# Antibody side chains against a DUF1059 protein

The target is a small protein containing a DUF1059 domain. The site combines helices, a strand and loops, with a largely hydrophobic patch bordered by charged residues. The binder is an antibody Fv, made of VH and VL chains. All structures and binding changes here are computed predictions, not observations.

Target sequence: MARQYIDCREFPSDSKCSIAISADSQEELLEAAVQHAVAVHGAKDTPEFREEVRRSMHAGTPPLKVA

Starting design: VH: QVQLLESGGKLVKPGGSLRLSCAASGFTVIDYWMIWIRQAPGKGLEWISYITAGGGREIYADSLMGRFTISRDNAKNSLYLQMNSLRTEDTAVYYCARIHLHDGGFLLLVLNIDHWGQGTLVTVSS VL: DIVMTQSPLSLPVTPGEPASISCRSSQSLLYSNGNNRFEWYLQKPGQSPQLLIYLASNRASGVPDRFSGSGSGTDFTLKISRVEAEDAGVYYCMQYSLPTITFGGGTKVEIK

In silico complex, binder last:
């Protein structure tokens, strides 16, 4: 399983969220990212939102700083 | 004050290559999504490519994939568009613009293209 | 791809009269959170485009209240309650149901 991540720093907004979440499975990453988005960003857990989260995943690990 | 200034547009023969530059001031390009949009003479607006913030991703219009590459240089606070294999239908004014994401954060996208440069003209002709 | 169809293509208007511009998308732009990923832009003669309306109905900073946007899903309307000479230009609708961004073909508003 290739490691993947999402990174809130890719979507800068007034929230200034700096969270990045990594996992070895896409399913683990998806669940963690969706829970984070619901709790922190006011997202709704819907199939449409989940698909958008999947499209935002990157292979590897998040950079130590935004370059 | 936010300013964007495109440069590099000129006359190029079909099959040629050209790199457009966009110098930004009043903000840091790495912290925003940035976008290229073109307008052929007498025609409407056509999205070309955007690049997300940070070490994000580059997204391209389907018809242009493989010929154009968007990039940025943090040290020069600049955005670039590398155009290869140019065709006459690529003749247009090319705009650099900034995307501001409002509210929510993450994928709660309230997306505003809030600042545009004045454009640079690319002419592709034999 | 999402197709954005504007009407009319050209709209001559007498100053002080109302104007109405329509935009139809080939797919719903209503996101599951209730927001329409839809905007209006104006390009005045000789100028770069500028944002007028975001989320279908919200005026951008500095936009006069004679401009109003409405609609949801696939059908959107921009209204100008009393057209002024400075309102001349080409109006574009735009969708951002990513990953793609699509502009409509434009509506040219001319002052008679």
């Amino acid at each position: 399983m290739a490691r993947q991540y999402i990174d809130c720093r890719e979507f800068p907004s007034d929230s200034k969220c700096s969270i990045a979440i990594s996992a070895d499975s896409q399913e683990e990453l998806l669940e963690a990212a969706v829970q984070h988005a619901v709790a922190v960003h006011g997202a709704k857990d819907t199939p449409e939102f989940r698909e958008e989260v999947r499209r935002s995943m990157h292979a590897g690990t998040p950079p130590l700083k935004v370059a | 004050q936010v300013q964007l200034l495109e440069s590099g547009g000129k006359l190029v023969k079909p099959g040629g290559s050209l790199r457009l530059s966009c110098a930004a001031s009043g903000f840091t390009v790495i912290d925003y999504w940035m976008i290229w949009i073109r307008q052929a003479p007498g025609k409407g607006l056509e999205w070309i490519s955007y690049i997300t913030a940070g070490g994000g991703r580059e997204i391209y219009a389907d018809s242009l994939m493989g010929r154009f590459t968007i990039s940025r240089d943090n040290a020069k606070n600049s955005l670039y568009l590398q155009m290869n294999s140019l065709r006459t239908e690529d003749t247009a004014v090319y705009y650099c613009a900034r995307i501001h994401l409002h509210d929510g954060g993450f994928l709660l996208l309230v997306l505003n293209i809030d600042h545009w440069g004045q454009g640079t003209l690319v002419t592709v002709s034999s | 791809d999402i197709v954005m169809t504007q009407s009319p293509l050209s709209l001559p208007v007498t100053p002080g009269e109302p104007a109405s511009i329509s935009c139809r998308s080939s797919q719903s732009l209503l996101y599951s959170n209730g927001n329409n990923r839809f905007e209006w832009y104006l390009q005045k003669p000789g100028q770069s485009p500028q944002l007028l309306i975001y989320l279908a109905s919200n005026r951008a900073s500095g936009v006069p209240d004679r401009f109003s946007g409405s609609g949801s899903g696939t059908d959107f309307t921009l209204k100008i309650s009393r057209v002024e000479a400075e309102d001349a230009g080409v109006y574009y609708c735009m969708q951002y149901s990513l990953p793609t961004i699509t502009f409509g073909g434009g509506t040219k508003v001319e002052i008679k």

Numbering runs sequentially along each chain rather than following an antibody scheme. Binder residues are marked VH or VL, and unmarked residues belong to the target. Each trial is made on the best design so far and compared with it.

## The patch around Phe11 and its borders

Q: VH Leu101, in CDR-H3, rests against Phe11. What does VH L101M do?

A: The swap is predicted to diminish binding and is dropped. Methionine touches Pro12 instead of Phe11, so branched leucine probably fits the aromatic ring better.

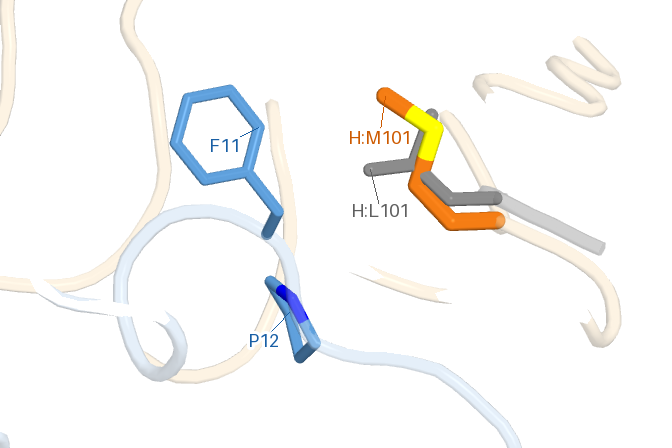
VH L101M beside Phe11 and Pro12, with the old side chain gray, the new one orange and target residues blue. Each close-up shows one of several predicted models, with close polar atoms joined by dashes; the discussion ignores those that don't recur across predictions.

Q: VH Asp31 in CDR-H1 grazes Pro12. VH Leu107 in CDR-H3 lies against Phe11, Phe49, Glu52, Val53 and Ser56. VL Tyr31 in CDR-L1 touches Glu48 and Phe49 and hydrogen-bonds to Glu52. How do VH D31H, VH L107Y and VL Y31F fare together?

A: The variant ranks worse and is set aside. VH His31 reaches Ala67, VL Phe31 loses the hydrogen bond and Phe49, and VH Tyr107 touches only Ala43 and Phe49. Tyrosine may be too bulky for leucine's place, though no swap is isolated here.

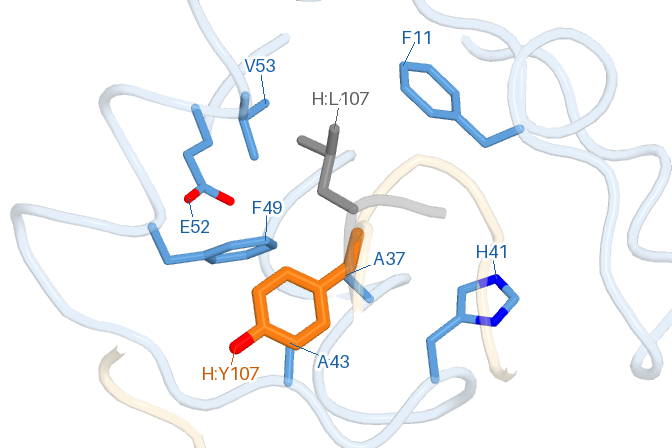
VH L107Y with Phe11, Ala37, His41, Ala43, Phe49, Glu52 and Val53.

Q: VH Arg57 in CDR-H2 forms a salt bridge with Glu10 and hydrogen bonds along Arg55 to His58. The backbone of VH Gly105 bonds to Ser13, and VL Ser32 touches Thr46. What follows from VH R57H, VH G105Y and VL S32N?

A: The result is a predicted loss, so none is kept. VH His57 retains hydrogen bonds to Glu10 but not the salt bridge. VH Tyr105 trades Ser13 for Cys17 and His41, while VL Asn32 bonds to the Lys44 backbone. The new contacts may not repay the lost charge pair and altered CDR-H3 bonding.

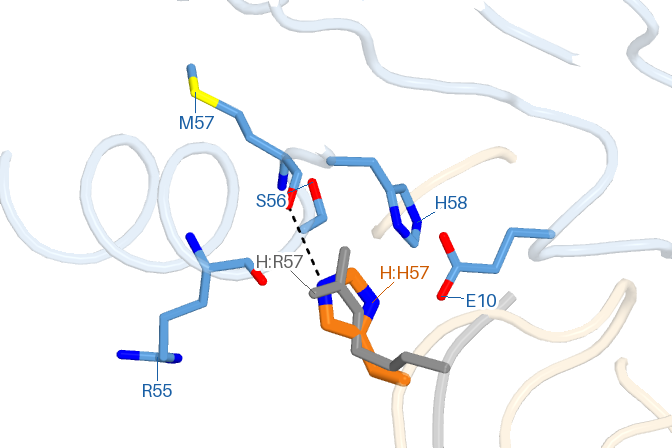
VH R57H with Glu10 and the stretch from Arg55 to His58.

Q: VH Leu108 in CDR-H3 covers His41, Gly42 and Ala43. What is the effect of VH L108V?

A: Predicted binding is about the same, and leucine stays. The shorter valine makes no lasting target contact, which suggests that this packing contributes little.

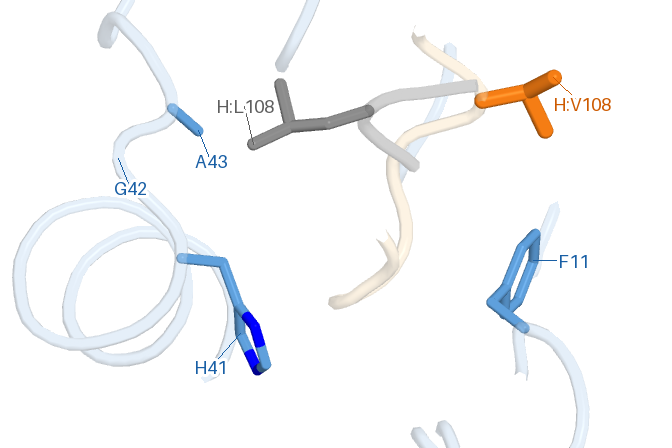
VH L108V near Phe11, His41, Gly42 and Ala43.

Q: VH Gly105 bonds to Ser13, VH Leu109 brushes Phe11 and Glu52, and VL Tyr31 lies on the helix bearing Glu52. What happens with VH G105V, VH L109F and VL Y31R?

A: This design ranks far worse and is discarded. It cannot be placed reliably on the target, so contacts offer no explanation. Added bulk might distort CDR-H3, but the cause is unresolved.

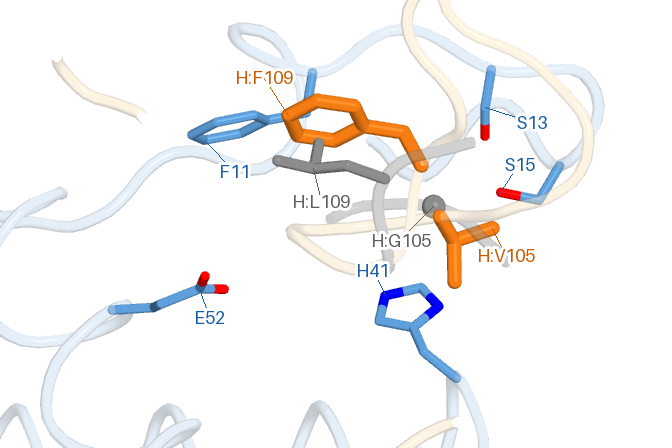
VH G105V and VH L109F with Phe11, Ser13, Ser15, His41 and Glu52.

## The charged rim

Q: VL Pro99, in CDR-L3, only skims Arg55. What does VL P99F change?

A: It is predicted to boost binding and joins the best design so far. Phenylalanine lies against Glu52 and Arg55, and VH Leu109 settles onto Phe11. Long charged side chains have nonpolar stems, which the ring probably covers better than proline can.

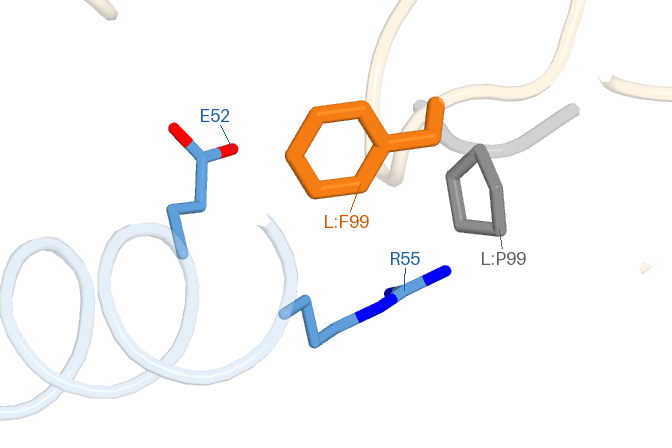
VL P99F beside Glu52 and Arg55.

Q: VH Arg57 pairs with Glu10, and VL Arg37 in CDR-L1 pairs with Glu52. VH Asp103 bonds through its backbone to Ser13 and Asp14, while sitting near the like charge of Asp14. How do VH R57I, VH D103S and VL R37Y fare?

A: The predicted loss is large, and the swaps are dropped. No dependable binding position emerges. Removing both arginines plausibly outweighs any relief of repulsion at Asp14, although the effects cannot be separated.

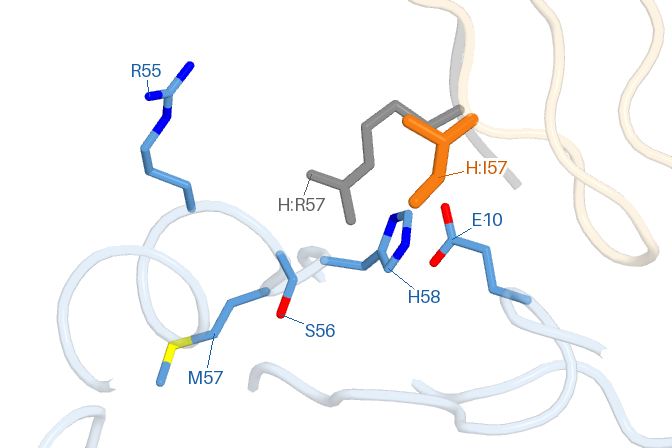
VH R57I, laid onto the earlier design's pose, with Glu10 and Arg55 to His58.

## CDR-L1 and the Glu48 helix

Q: VL Leu30 makes only glancing contact with Glu48. What does VL L30V do?

A: It ranks about the same and is not adopted here. Valine is just as marginal a contact, so side-chain size seems to matter little.

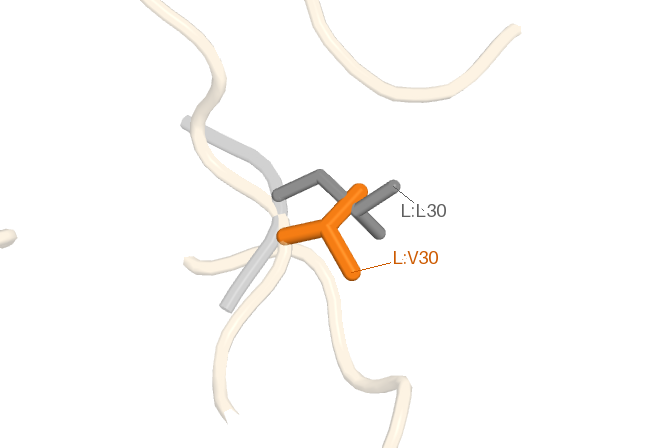
VL L30V, with no target residue close enough to be drawn.

Q: VL Tyr31 now touches Glu48 and Glu52 and hydrogen-bonds to the latter. What about VL Y31F alone?

A: Predicted binding holds steady, and tyrosine remains. Phenylalanine touches Glu48, Phe49 and Glu52 without the hydrogen bond, so the hydroxyl appears dispensable. This hints that the VH swaps caused the earlier loss involving VL Y31F.

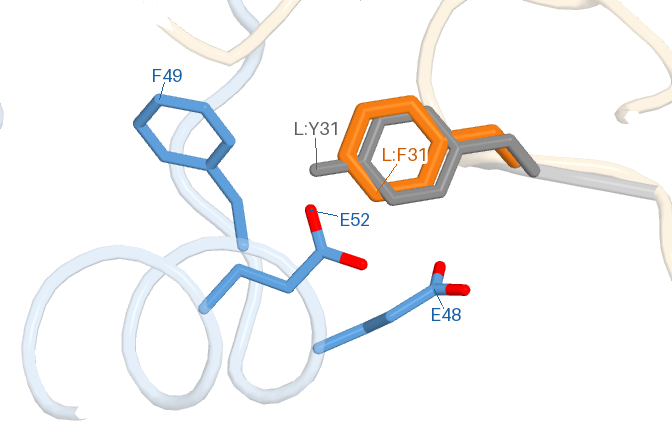
VL Y31F against Glu48, Phe49 and Glu52.

## The central patch and neighboring loops

Q: VH Leu101 still rests on Phe11. How does VH L101F compare?

A: The variant is a poorer predicted binder, so leucine stays. The ring meets Pro12 and Ser13 instead of Phe11. Methionine also loses Phe11, supporting the idea that shape matters here beyond hydrophobicity.

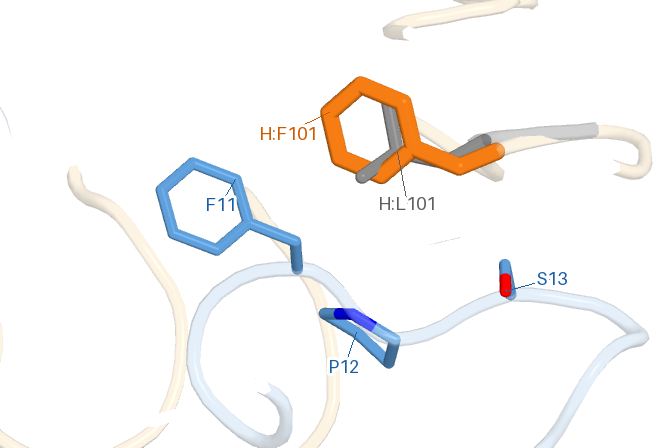
VH L101F with Phe11, Pro12 and Ser13.

Q: VH Gly55 in CDR-H2 has no stable target contact. VH Phe106 in CDR-H3 nestles among Ile6, Cys8, Phe11, Ala37, His41, Phe49 and Val53, and VL Leu30 grazes Glu48. What comes of VH G55P, VH F106Y and VL L30V?

A: The combination is predicted to bind better, and all three swaps are carried forward. VH Pro55 meets Pro63 and may stiffen its loop. VH Tyr106 keeps most of the pocket contacts, lets go of Phe49 and Val53 in this model, and hydrogen-bonds to Ser56. VL Val30 stays clear of the target. Since VL L30V alone is neutral, the VH swaps probably supply the gain, but neither is isolated.

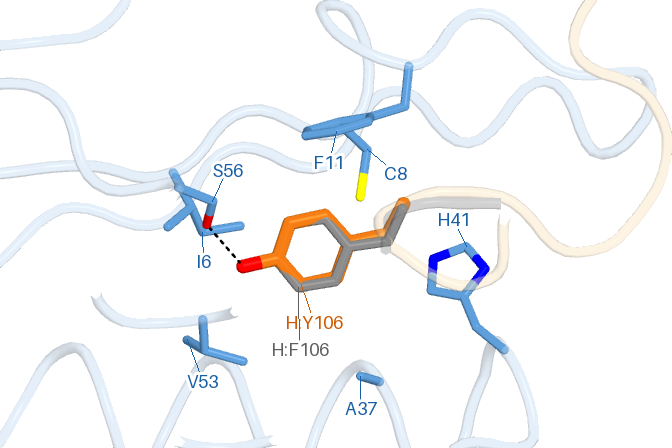
VH F106Y among Ile6, Cys8, Phe11, Ala37, His41, Val53 and Ser56.

Q: VL Tyr31 now lies against Phe49 and hydrogen-bonds to Glu52. What does VL Y31K do?

A: The ranking hardly moves, and tyrosine is retained. Lysine forms salt bridges with Glu48 and Glu52, while backbone hydrogen bonds involving Arg55 and Met57 disappear elsewhere. The charge pairs may simply offset these losses and the missing ring.

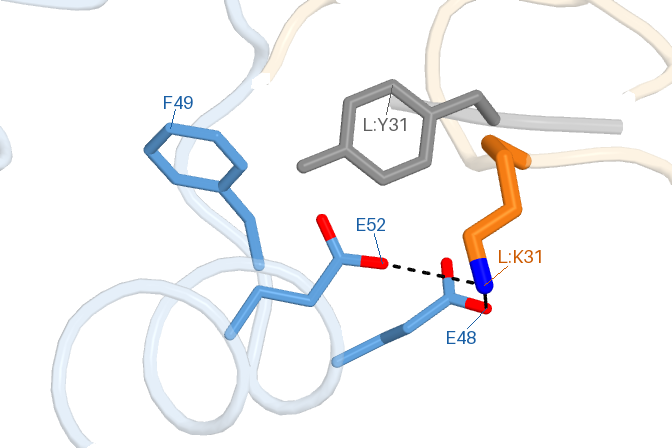
VL Y31K with Glu48, Phe49 and Glu52.

Q: VH Gly104 in CDR-H3 hydrogen-bonds through its backbone to His41. What is the effect of VH G104N?

A: It is predicted to bind worse, and glycine is kept. The His41 bond survives, and only a contact between VH Leu101 and Ser13 disappears, so contacts explain little. The loop may need glycine's backbone freedom.

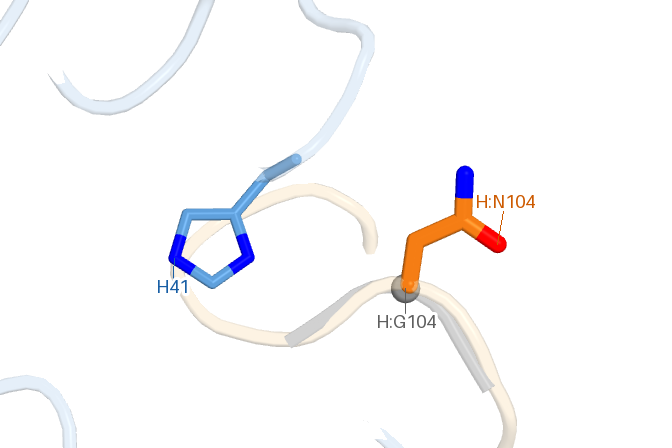
VH G104N beside His41.

## CDR-H2 and the Glu10 edge

Q: VH Gly54 just brushes Val66. What does VH G54F do?

A: It brings a predicted gain and enters the best design so far. The ring lies against Arg9, Pro63, Leu64 and Lys65, and its backbone bonds to that of Glu10. Nearby, VH Asp31 gains a salt bridge with Lys65, VH Ile30 shifts from Ala67 to Lys65, and VH Pro55 reaches Tyr5. Phenylalanine probably fills vacant space and draws the target's C-terminal tail against the antibody.

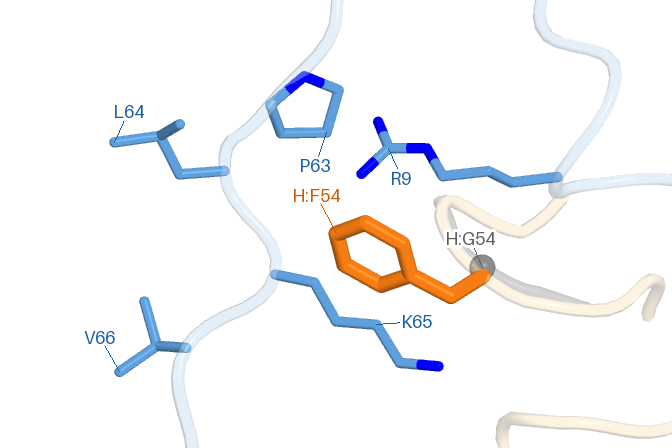
VH G54F with Arg9 and the stretch from Pro63 to Val66.

Q: VH Thr52 touches Glu10 and hydrogen-bonds to it. How does VH T52A fare?

A: It ranks worse, so threonine remains. Alanine scarcely reaches Glu10, and VH Pro55 loses Tyr5. The missing hydroxyl likely deprives the glutamate of a useful partner.

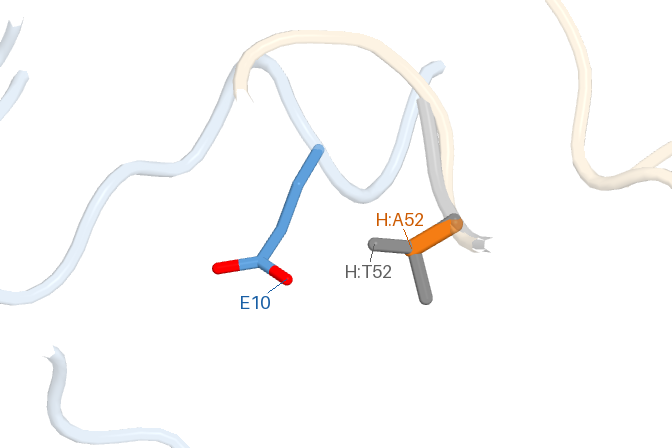
VH T52A beside Glu10.

## What this target wants

The best design overall carries VH G54F, G55P and F106Y with VL L30V and P99F. It ranks far better than the start, and its interface is predicted with confidence.

Final design: VH: QVQLLESGGKLVKPGGSLRLSCAASGFTVIDYWMIWIRQAPGKGLEWISYITAFPGREIYADSLMGRFTISRDNAKNSLYLQMNSLRTEDTAVYYCARIHLHDGGYLLLVLNIDHWGQGTLVTVSS VL: DIVMTQSPLSLPVTPGEPASISCRSSQSLVYSNGNNRFEWYLQKPGQSPQLLIYLASNRASGVPDRFSGSGSGTDFTLKISRVEAEDAGVYYCMQYSLFTITFGGGTKVEIK

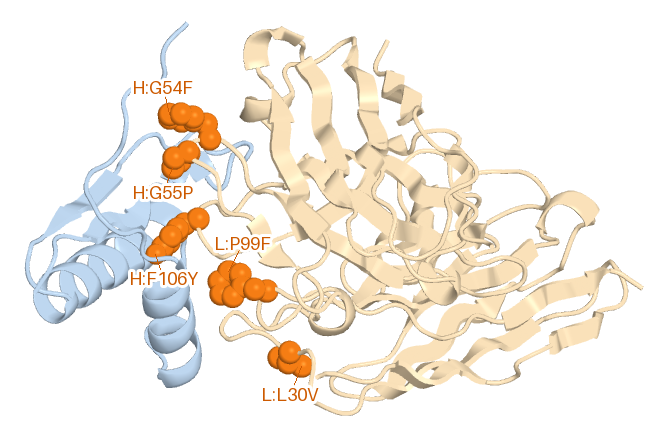
The whole final complex, with the target pale blue, the binder pale orange and side chains that differ from the start as orange spheres.

The predictions favor a hydrophobic CDR-H3 core, with an aromatic residue at VH 106 in the pocket and leucines at VH 101 and 107 against Phe11. They also favor keeping polar partners for the target's glutamates: VH Thr52 and VH Arg57 for Glu10, and VL Arg37 for Glu52. The evidence for VH 106, VH 107 and both arginines comes only from combined swaps and modelled contacts.

At the edges, phenylalanine improves predicted binding at VH 54, near Arg9 and the tail, and at VL 99, over Glu52 and Arg55. Proline suits VH 55 as part of a combination. VH 108, VL 30 and VL 31 tolerate the single swaps tried.

The predictions argue against methionine or phenylalanine at VH 101, asparagine at VH 104, losing the hydroxyl at VH 52, and removing both arginines together. Bulk at VH 105 or 107 is also suspect, though never tested alone.